Mutating an antibody Fv against Oligoflexus YhbY

The site on YhbY, a ribosome assembly RNA-binding protein from Oligoflexus, posed a problem of mixed chemistry. A nonpolar stretch of proline, valine and isoleucine lay beside a helix bearing both positive and negative charges, with more basic side chains nearby. A binder had to cover the nonpolar surface while compensating the polar groups it removed from water.

Target sequence: MKKLTSRQIKYLRGQAHHLNPVVIVGQYGVTEAVLREVETTLNFHELIKVQIRCDDQMEMRDMMDRLTDGVKATLVQVIGHKAVLYRPSAEKKIRIPV

Starting Fv: VH: EVQLVESGGGLVQPGGSLRLSCAASGLTISNYFMSWVRQAPGKGLEWVSVFYNGGNTNNADSVKGRFTISRDNSKNTLYLQMNSLRAEDTAVYYCARIEEGFSMDVWGQGTTVTVSS VL: DIQMTQSPSSLSASVGDRVTITCRASQSIGYKLNWYQQKPGKAPKLLIYAADNLQSGVPSRFSGSGSGTDFTLTISSLQPEDFAIYYCQEYDSYSITFTFGPGTKVDIK

This is the structural model for those sequences.
Amino acid sequence: MKKLTSRQIKYLRGQAHHLNPVVIVGQYGVTEAVLREVETTLNFHELIKVQIRCDDQMEMRDMMDRLTDGVKATLVQVIGHKAVLYRPSAEKKIRIPV
Amino acid sequence: EVQLVESGGGLVQPGGSLRLSCAASGLTISNYFMSWVRQAPGKGLEWVSVFYNGGNTNNADSVKGRFTISRDNSKNTLYLQMNSLRAEDTAVYYCARIEEGFSMDVWGQGTTVTVSS
Amino acid sequence: DIQMTQSPSSLSASVGDRVTITCRASQSIGYKLNWYQQKPGKAPKLLIYAADNLQSGVPSRFSGSGSGTDFTLTISSLQPEDFAIYYCQEYDSYSITFTFGPGTKVDIK
Repeated sequence: MKKLTSRQIKYLRGQAHHLNPVVIVGQYGVTEAVLREVETTLNFHELIKVQIRCDDQMEMRDMMDRLTDGVKATLVQVIGHKAVLYRPSAEKKIRIPV
Repeated sequence: EVQLVESGGGLVQPGGSLRLSCAASGLTISNYFMSWVRQAPGKGLEWVSVFYNGGNTNNADSVKGRFTISRDNSKNTLYLQMNSLRAEDTAVYYCARIEEGFSMDVWGQGTTVTVSS
Repeated sequence: DIQMTQSPSSLSASVGDRVTITCRASQSIGYKLNWYQQKPGKAPKLLIYAADNLQSGVPSRFSGSGSGTDFTLTISSLQPEDFAIYYCQEYDSYSITFTFGPGTKVDIK
């Protein structure tokens, strides 16, 4: 995946500010079912917010790494137990600044 | 043990108001999406309202403008304020915790609301 | 709005039977479907989440399958405690709305 500039990250954070979480990573962690849901949701919307159910900060970091690696997405922002993920689709639905 | 206990149901006249409570124990409700679901006598399940763990809410069209879901984190309690009640709002009201797959994995026992003249 | 149908609306079966219940969505919902069991006078109980994931504590005789518009709940060998009403439930994660199917009643033959 092409690295995003600081300006592009800031733009995506602004676009994500009003998003509700649309995927929940629950008690079983980052399973194949979770990855399947994140994958299809990124294909449709390119920029999504994911809710992570985890009390342990090390485990939560591991889950975020597994999510981003598993779906080849950029971690745009972390807000408490929420991760903002971005992956452009072939349709390039979100136009990011240069 | 995770437990949700609803209260505040009762008999109310059409046009009246009621506030339902859902007291949680064994979980911190601010960490979860929470929901109200109702079931009219002899009927199926109908979703009513959702409270996001971050504070946003959404209501079913059938209750939009009349019902308000809210949360008091200090009391670990979810509420449903029901205004302008109608006969068709008669149901058992369940509180539910939302988890992975937006599934409702923990339910309370329900509280009964009867809207009748 | 997504409309959900369930088939059959009711069925009679014997202990030991294989039971299959279907749920159909009016448009593709991917894997965004959950299954619940409800016994008379009780709250619903989650069985299957995200189409095919067995909830912890639910017996392995229950399984889910399907994607898109057509989903199936299967009870491989019906037990006396399985006589109940079964509901499917979809969700729309973008508008965060939920729709339950009308239910399928499983009775003793």

Every structure and every verdict on binding came from computation, not measurement. The binder's heavy and light chains are marked H: and L:, and target residues have no prefix. Numbering is sequential along each chain and follows no antibody scheme. Each trial was built on the reference, the best design up to that point, and compared with it.

1. The first trial combined H:Asn53Ser and L:Asp52Trp. H:Asn53, in CDR-H2, had hydrogen-bonded to Gln51, and L:Asp52, in CDR-L2, had formed a salt bridge with Arg36. The pair made predicted binding weaker and was dropped. The serine rested against Pro21 and the tryptophan against Arg36, which also lost its hydrogen bond to the L:Ala50 backbone. Simple packing probably could not repay the lost polar bonds.

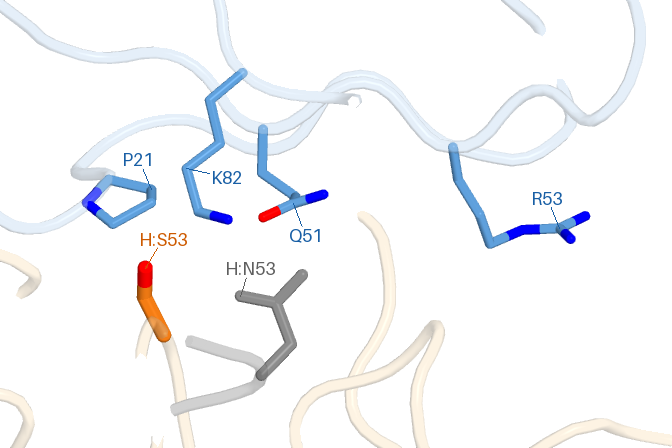
H:Asn53Ser, with the old side chain gray, the new one orange, and target residues Pro21, Gln51, Arg53 and Lys82 blue. Each close-up shows one of several predicted models, with close polar atoms joined by dashes; the text goes by what most predictions agree on, which may be fewer bonds.

2. H:Tyr32Phe in CDR-H1 and L:Ser93Arg in CDR-L3 replaced residues that had touched Arg53 and Val22, respectively. The variant was predicted to keep about the affinity of the reference, which stayed in place. The phenylalanine still lay against Arg53, while the arginine exchanged Val22 for contact with Phe44 and a backbone hydrogen bond to His45. Gains and losses may have balanced.

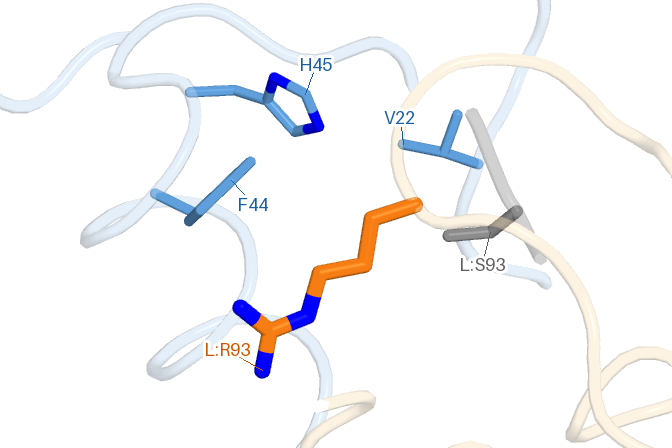
L:Ser93Arg with target residues Val22, Phe44 and His45.

3. H:Asn53Asp altered the partner of Gln51, and L:Ser95Pro a CDR-L3 residue without lasting target contact. With both in place, the reference was far outperformed in predicted binding, and the variant replaced it. The aspartate formed a salt bridge with Lys82, while the proline only grazed Asn20. L:Ser93 left Val22, but L:Tyr91, L:Tyr94 and L:Ile96 gained packing against Glu37, Leu19 and Val22, respectively. The charge pair, a loop stiffened by proline, or both could have been responsible.

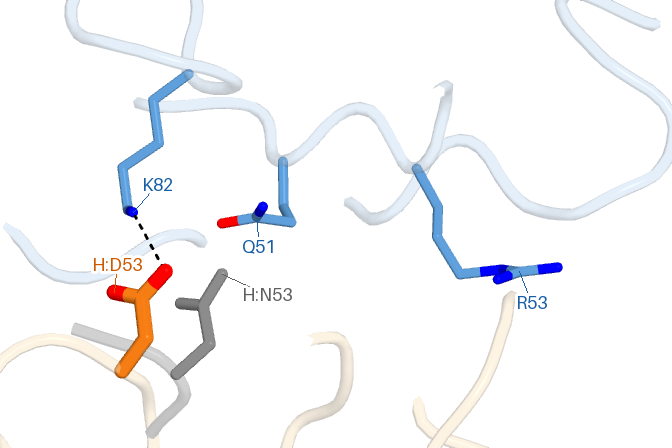
H:Asn53Asp with target residues Gln51, Arg53 and Lys82.

4. H:Asp53His was paired with L:Lys32Trp. The aspartate had bridged to Lys82, and the CDR-L1 lysine had lain against Glu37 and hydrogen-bonded to Thr41. The variant was computed to bind far more loosely and was set aside. No reliable pose emerged, so the loss of two complementary charges and crowding by tryptophan remained only plausible causes.

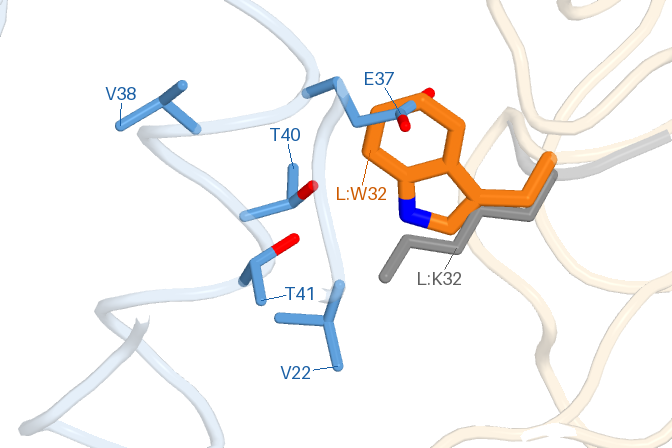
L:Lys32Trp, superimposed on the earlier design's pose, with target residues Val22, Glu37, Val38, Thr40 and Thr41.

5. Next came H:Glu100Gln and L:Tyr94Leu. The CDR-H3 glutamate had touched Val34 and hydrogen-bonded to the Gly26 backbone. The tyrosine had covered Leu19, Val22 and His45 and bonded to the Leu47 backbone. The predicted effect on binding was detrimental, and neither was kept. The glutamine bonded to the backbones of Gly26, Tyr28 and Gly29, and the light chain also reached Tyr28, but the leucine retained only His45. Losing the tyrosine's ring and hydroxyl may have outweighed the added contacts.

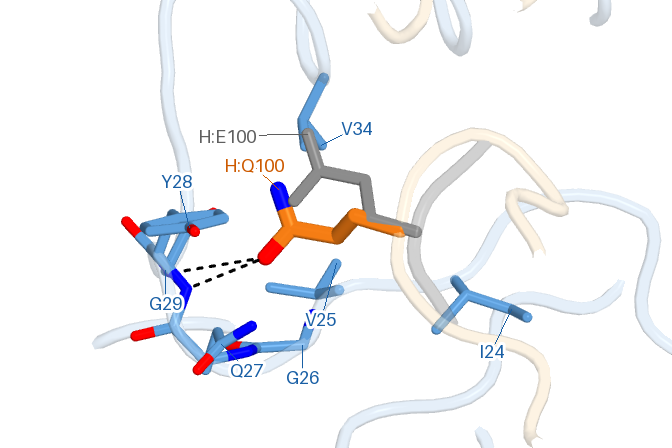
H:Glu100Gln with target residues Ile24 through Gly29 and Val34.

6. H:Tyr52Ile and L:Lys32Tyr changed a CDR-H2 ring lying on Asn20 and the lysine beside Glu37 and Thr41. Compared with the reference, they produced far looser modelled binding and were discarded. Both new residues kept those partners. However, H:Glu99 lost its bond to the Gln27 backbone, H:Glu100 its contact with Val34, and L:Tyr91 its packing against Glu37. Removing a positive charge beside Glu37 may have cost more than the similar contacts suggested.

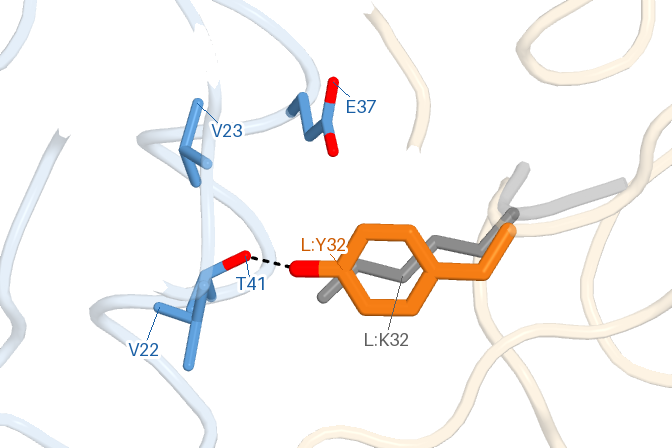
L:Lys32Tyr with target residues Val22, Val23, Glu37 and Thr41.

7. H:Glu100Met and L:Tyr91Trp replaced the glutamate at Gly26 and Val34 and the CDR-L3 tyrosine hydrogen-bonded to Glu37. They made predicted binding much weaker, and the reference stood. The complex could not be modelled with confidence. Methionine is a poor hydrogen-bond acceptor and tryptophan presents its donor differently from tyrosine, so both bonds might have been forfeited.

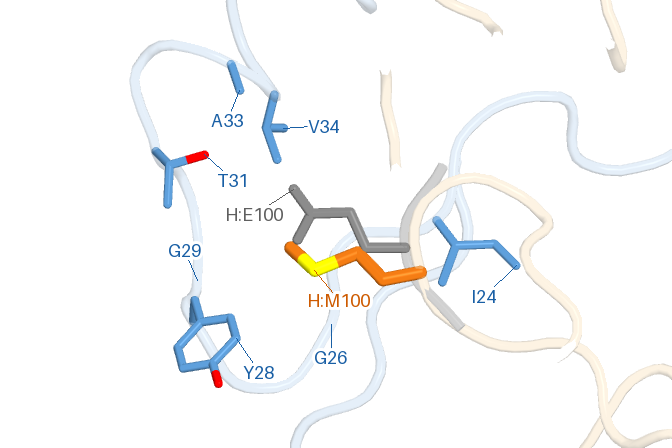
H:Glu100Met with target residues including Ile24, Gly26, Tyr28 and Val34.

8. H:Asn31Asp changed a CDR-H1 residue that had skimmed Arg53, and L:Leu33Val a CDR-L1 residue without a stable target partner. The variant was predicted to lose affinity and was not adopted. The aspartate made a backbone hydrogen bond to Arg53 but sat near the target's Asp55, and H:Tyr32 lost a hydrogen bond to Arg53. Repulsion between the acids was a possible cause, as was altered packing within the light chain.

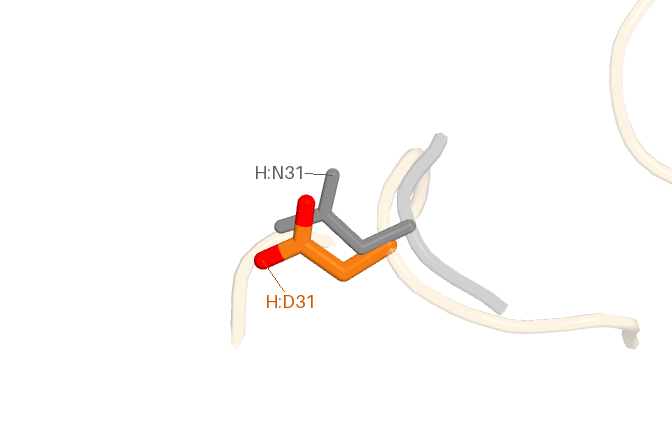
H:Asn31Asp, with no target residue near enough to be drawn.

9. L:Tyr49Leu altered a framework residue that had brushed Tyr28, and L:Ile96Ala a CDR-L3 residue resting on Val22. The reference remained by far the better predicted binder. Neither smaller side chain held a target contact, and H:Glu100 slipped off Val34. Uncovering nonpolar Val22 probably contributed, although the framework tyrosine might also have supported the neighbouring loops.

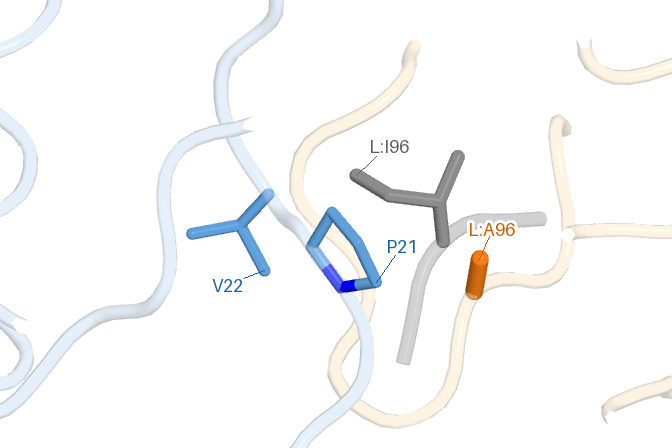
L:Ile96Ala with target residues Pro21 and Val22.

10. H:Gly55Asp in CDR-H2 and L:Asp92Gly in CDR-L3 changed two residues with no persistent target contact. The variant was computed to bind more tightly and became the reference. Neither new residue engaged the target. Elsewhere, H:Asn31 and H:Ile98 gained backbone hydrogen bonds to Arg53, and L:Lys32 bonded to the Val22 backbone. H:Tyr32 lost its bond to Arg53, H:Glu99 its bond to Gln27, and H:Glu100 its contact with Val34. These exchanges did not clearly explain the gain, which may have come indirectly through loop shape or charge.

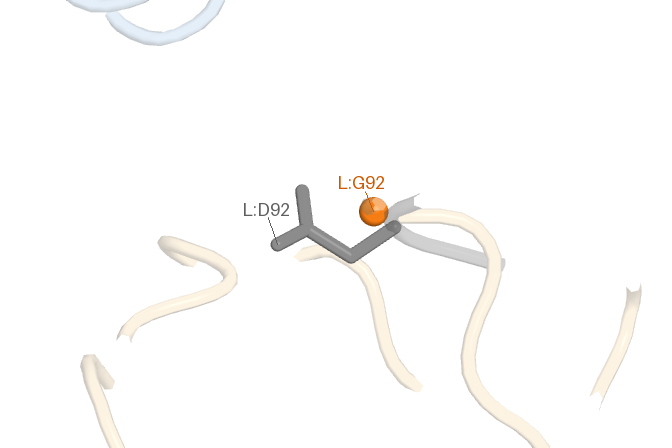
L:Asp92Gly, with no target residue within drawing range.

11. H:Asp53Glu lengthened the partner of Lys82, and L:Tyr31Thr replaced a CDR-L1 ring lying against Arg36. The effect on modelled binding was unfavorable, and both were dropped. The glutamate preserved the salt bridge, but the threonine lost touch with the target. The L:Ala50 bond to Arg36 and the packing of L:Lys32 against Glu37 also disappeared. This pointed toward the missing ring, without excluding a cost from the longer acid.

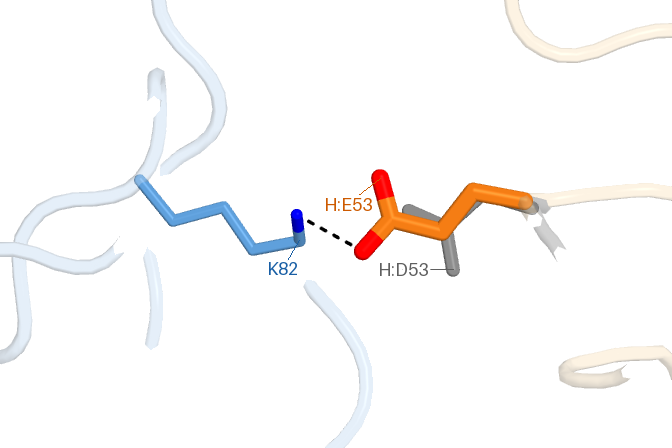
H:Asp53Glu with target residue Lys82.

12. L:Ile29Val and L:Tyr31Asp both fell in CDR-L1, where the isoleucine had just reached Phe44 and the tyrosine had covered Arg36. They produced much looser predicted binding than the reference, which was retained. The valine made no lasting contact, and the aspartate ended up near Glu37 without pairing with Arg36. The bonds from L:Ala50 to Arg36 and from L:Tyr94 to Leu47 were lost. Charge repulsion probably compounded the removal of the ring.

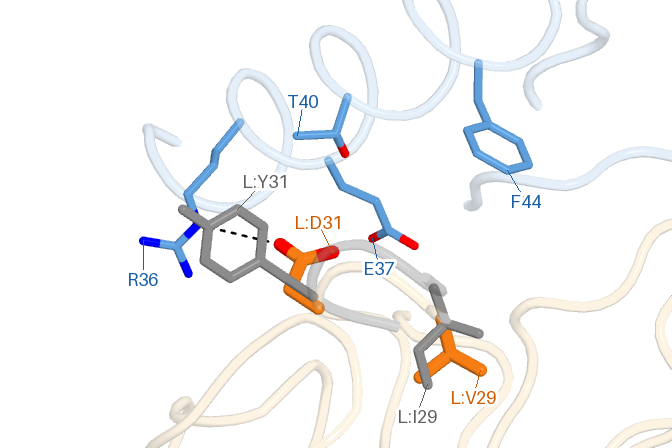
L:Tyr31Asp and L:Ile29Val with target residues Arg36, Glu37, Thr40 and Phe44.

13. L:Ser28Phe and L:Tyr31Arg replaced a CDR-L1 serine at the fringe of Phe44 and the same tyrosine on Arg36. They weakened predicted binding and were not carried forward. The phenylalanine settled against Phe44, and the arginine lay along Arg36, bringing like charges together. The same two hydrogen bonds were lost as in trial 12, along with L:Lys32 packing against Glu37. A neutral ring seemed to suit this mixed-charge helix better than either charge.

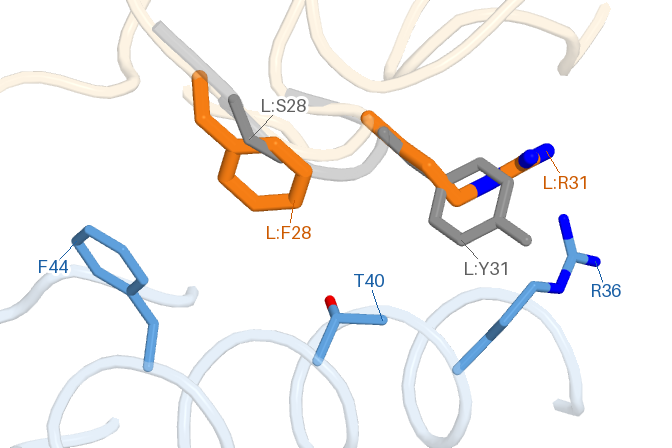
L:Tyr31Arg and L:Ser28Phe with target residues Arg36, Thr40 and Phe44.

14. H:Phe102Arg was combined with L:Ser28Trp. The CDR-H3 phenylalanine had spanned Pro21, Val22, Val23 and Ile24, whereas the serine had scarcely met Phe44. The variant was predicted to lose a great deal of affinity and was rejected. Its placement on the target was too uncertain for contacts to be read. Burying a charge on nonpolar residues was a likely penalty, though the tryptophan's share was unknown.

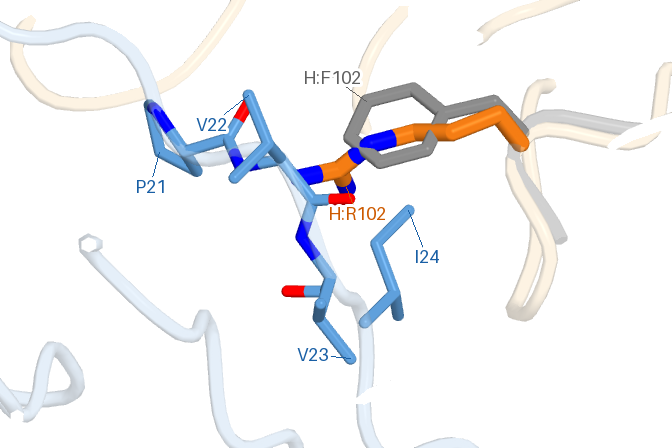
H:Phe102Arg, superimposed on the earlier design's pose, with target residues Pro21 through Ile24.

15. L:Ser28Phe returned with L:Asn53Leu in CDR-L2. The old residues had made only glancing contacts, the serine with Phe44 and the asparagine with Ala33 and Arg36. The reference was roughly matched in predicted binding and stayed unchanged. This time the phenylalanine found no stable partner, while the leucine met Ala33 and L:Tyr31 reached Thr40. Extra nonpolar contact at this edge apparently added little.

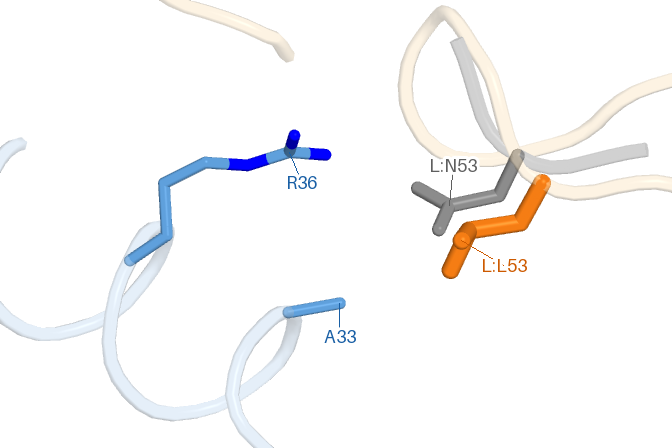
L:Asn53Leu with target residues Ala33 and Arg36.

16. H:Tyr52Ile and H:Glu99Arg replaced the ring on Asn20 and Pro21 and the CDR-H3 acid salt-bridged to Arg53. The variant was computed to bind more loosely and was not kept. The isoleucine held both contacts, and the arginine turned to hydrogen-bond with Gln27. H:Glu100 gained packing against Gly26, and L:Tyr94 moved its hydrogen bond from the Leu47 backbone to that of Asn20. The broken salt bridge was the most evident suspect, but H:Tyr52Ile had now appeared in two poorer variants.

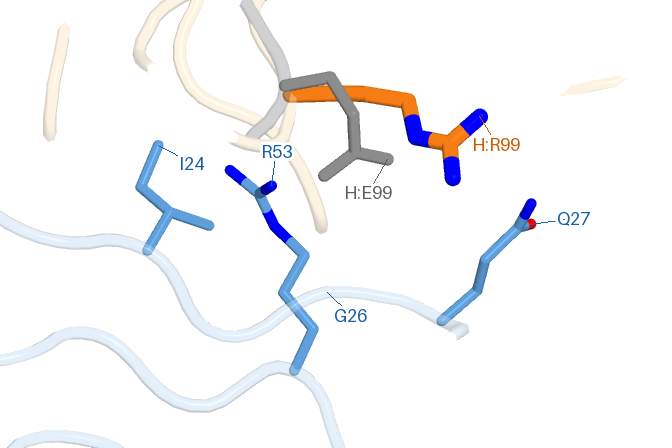
H:Glu99Arg with target residues Ile24, Gly26, Gln27 and Arg53.

The best design was that of trial 10, carrying H:Asn53Asp, H:Gly55Asp, L:Asp92Gly and L:Ser95Pro. It was predicted to bind far better than the starting Fv, and its interface was modelled with confidence.

Final Fv: VH: EVQLVESGGGLVQPGGSLRLSCAASGLTISNYFMSWVRQAPGKGLEWVSVFYDGDNTNNADSVKGRFTISRDNSKNTLYLQMNSLRAEDTAVYYCARIEEGFSMDVWGQGTTVTVSS VL: DIQMTQSPSSLSASVGDRVTITCRASQSIGYKLNWYQQKPGKAPKLLIYAADNLQSGVPSRFSGSGSGTDFTLTISSLQPEDFAIYYCQEYGSYPITFTFGPGTKVDIK

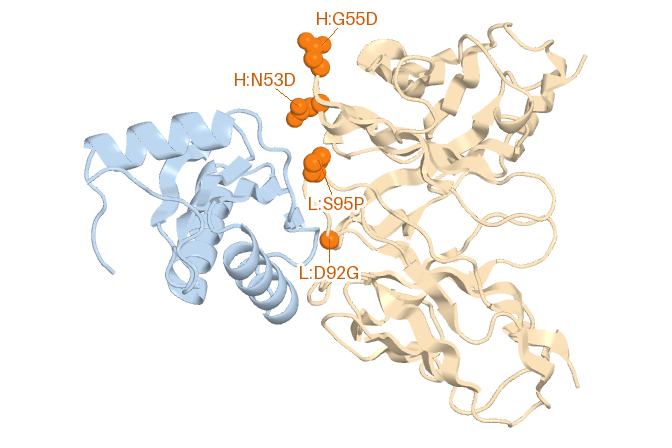
The final complex, with the target pale blue, the binder pale orange, and side chains that differ from the start as orange spheres.

Because mutations came in pairs, the preferences at single positions remained inferences. The predictions favored aromatic and aliphatic cover for the stretch from Leu19 to Ile24, supplied by H:Phe102, H:Tyr52, L:Tyr94, L:Ile96 and the untested H:Phe33. Around it they favored complementary charges: H:Asp53 at Lys82, H:Glu99 at Arg53, L:Asp52 at Arg36 and L:Lys32 at Glu37. They also favored a neutral ring on Arg36, from L:Tyr31, and hydrogen bonds from L:Tyr91 to Glu37 and from H:Glu100 to the Gly26 backbone.

The predictions argued against removing those charge pairs, shrinking the packing side chains, placing a charge on the nonpolar stretch, or setting like charges beside the target's Arg36, Glu37 or Asp55. Added contacts alone did not ensure a predicted gain, while loop positions just outside the interface appeared worth varying.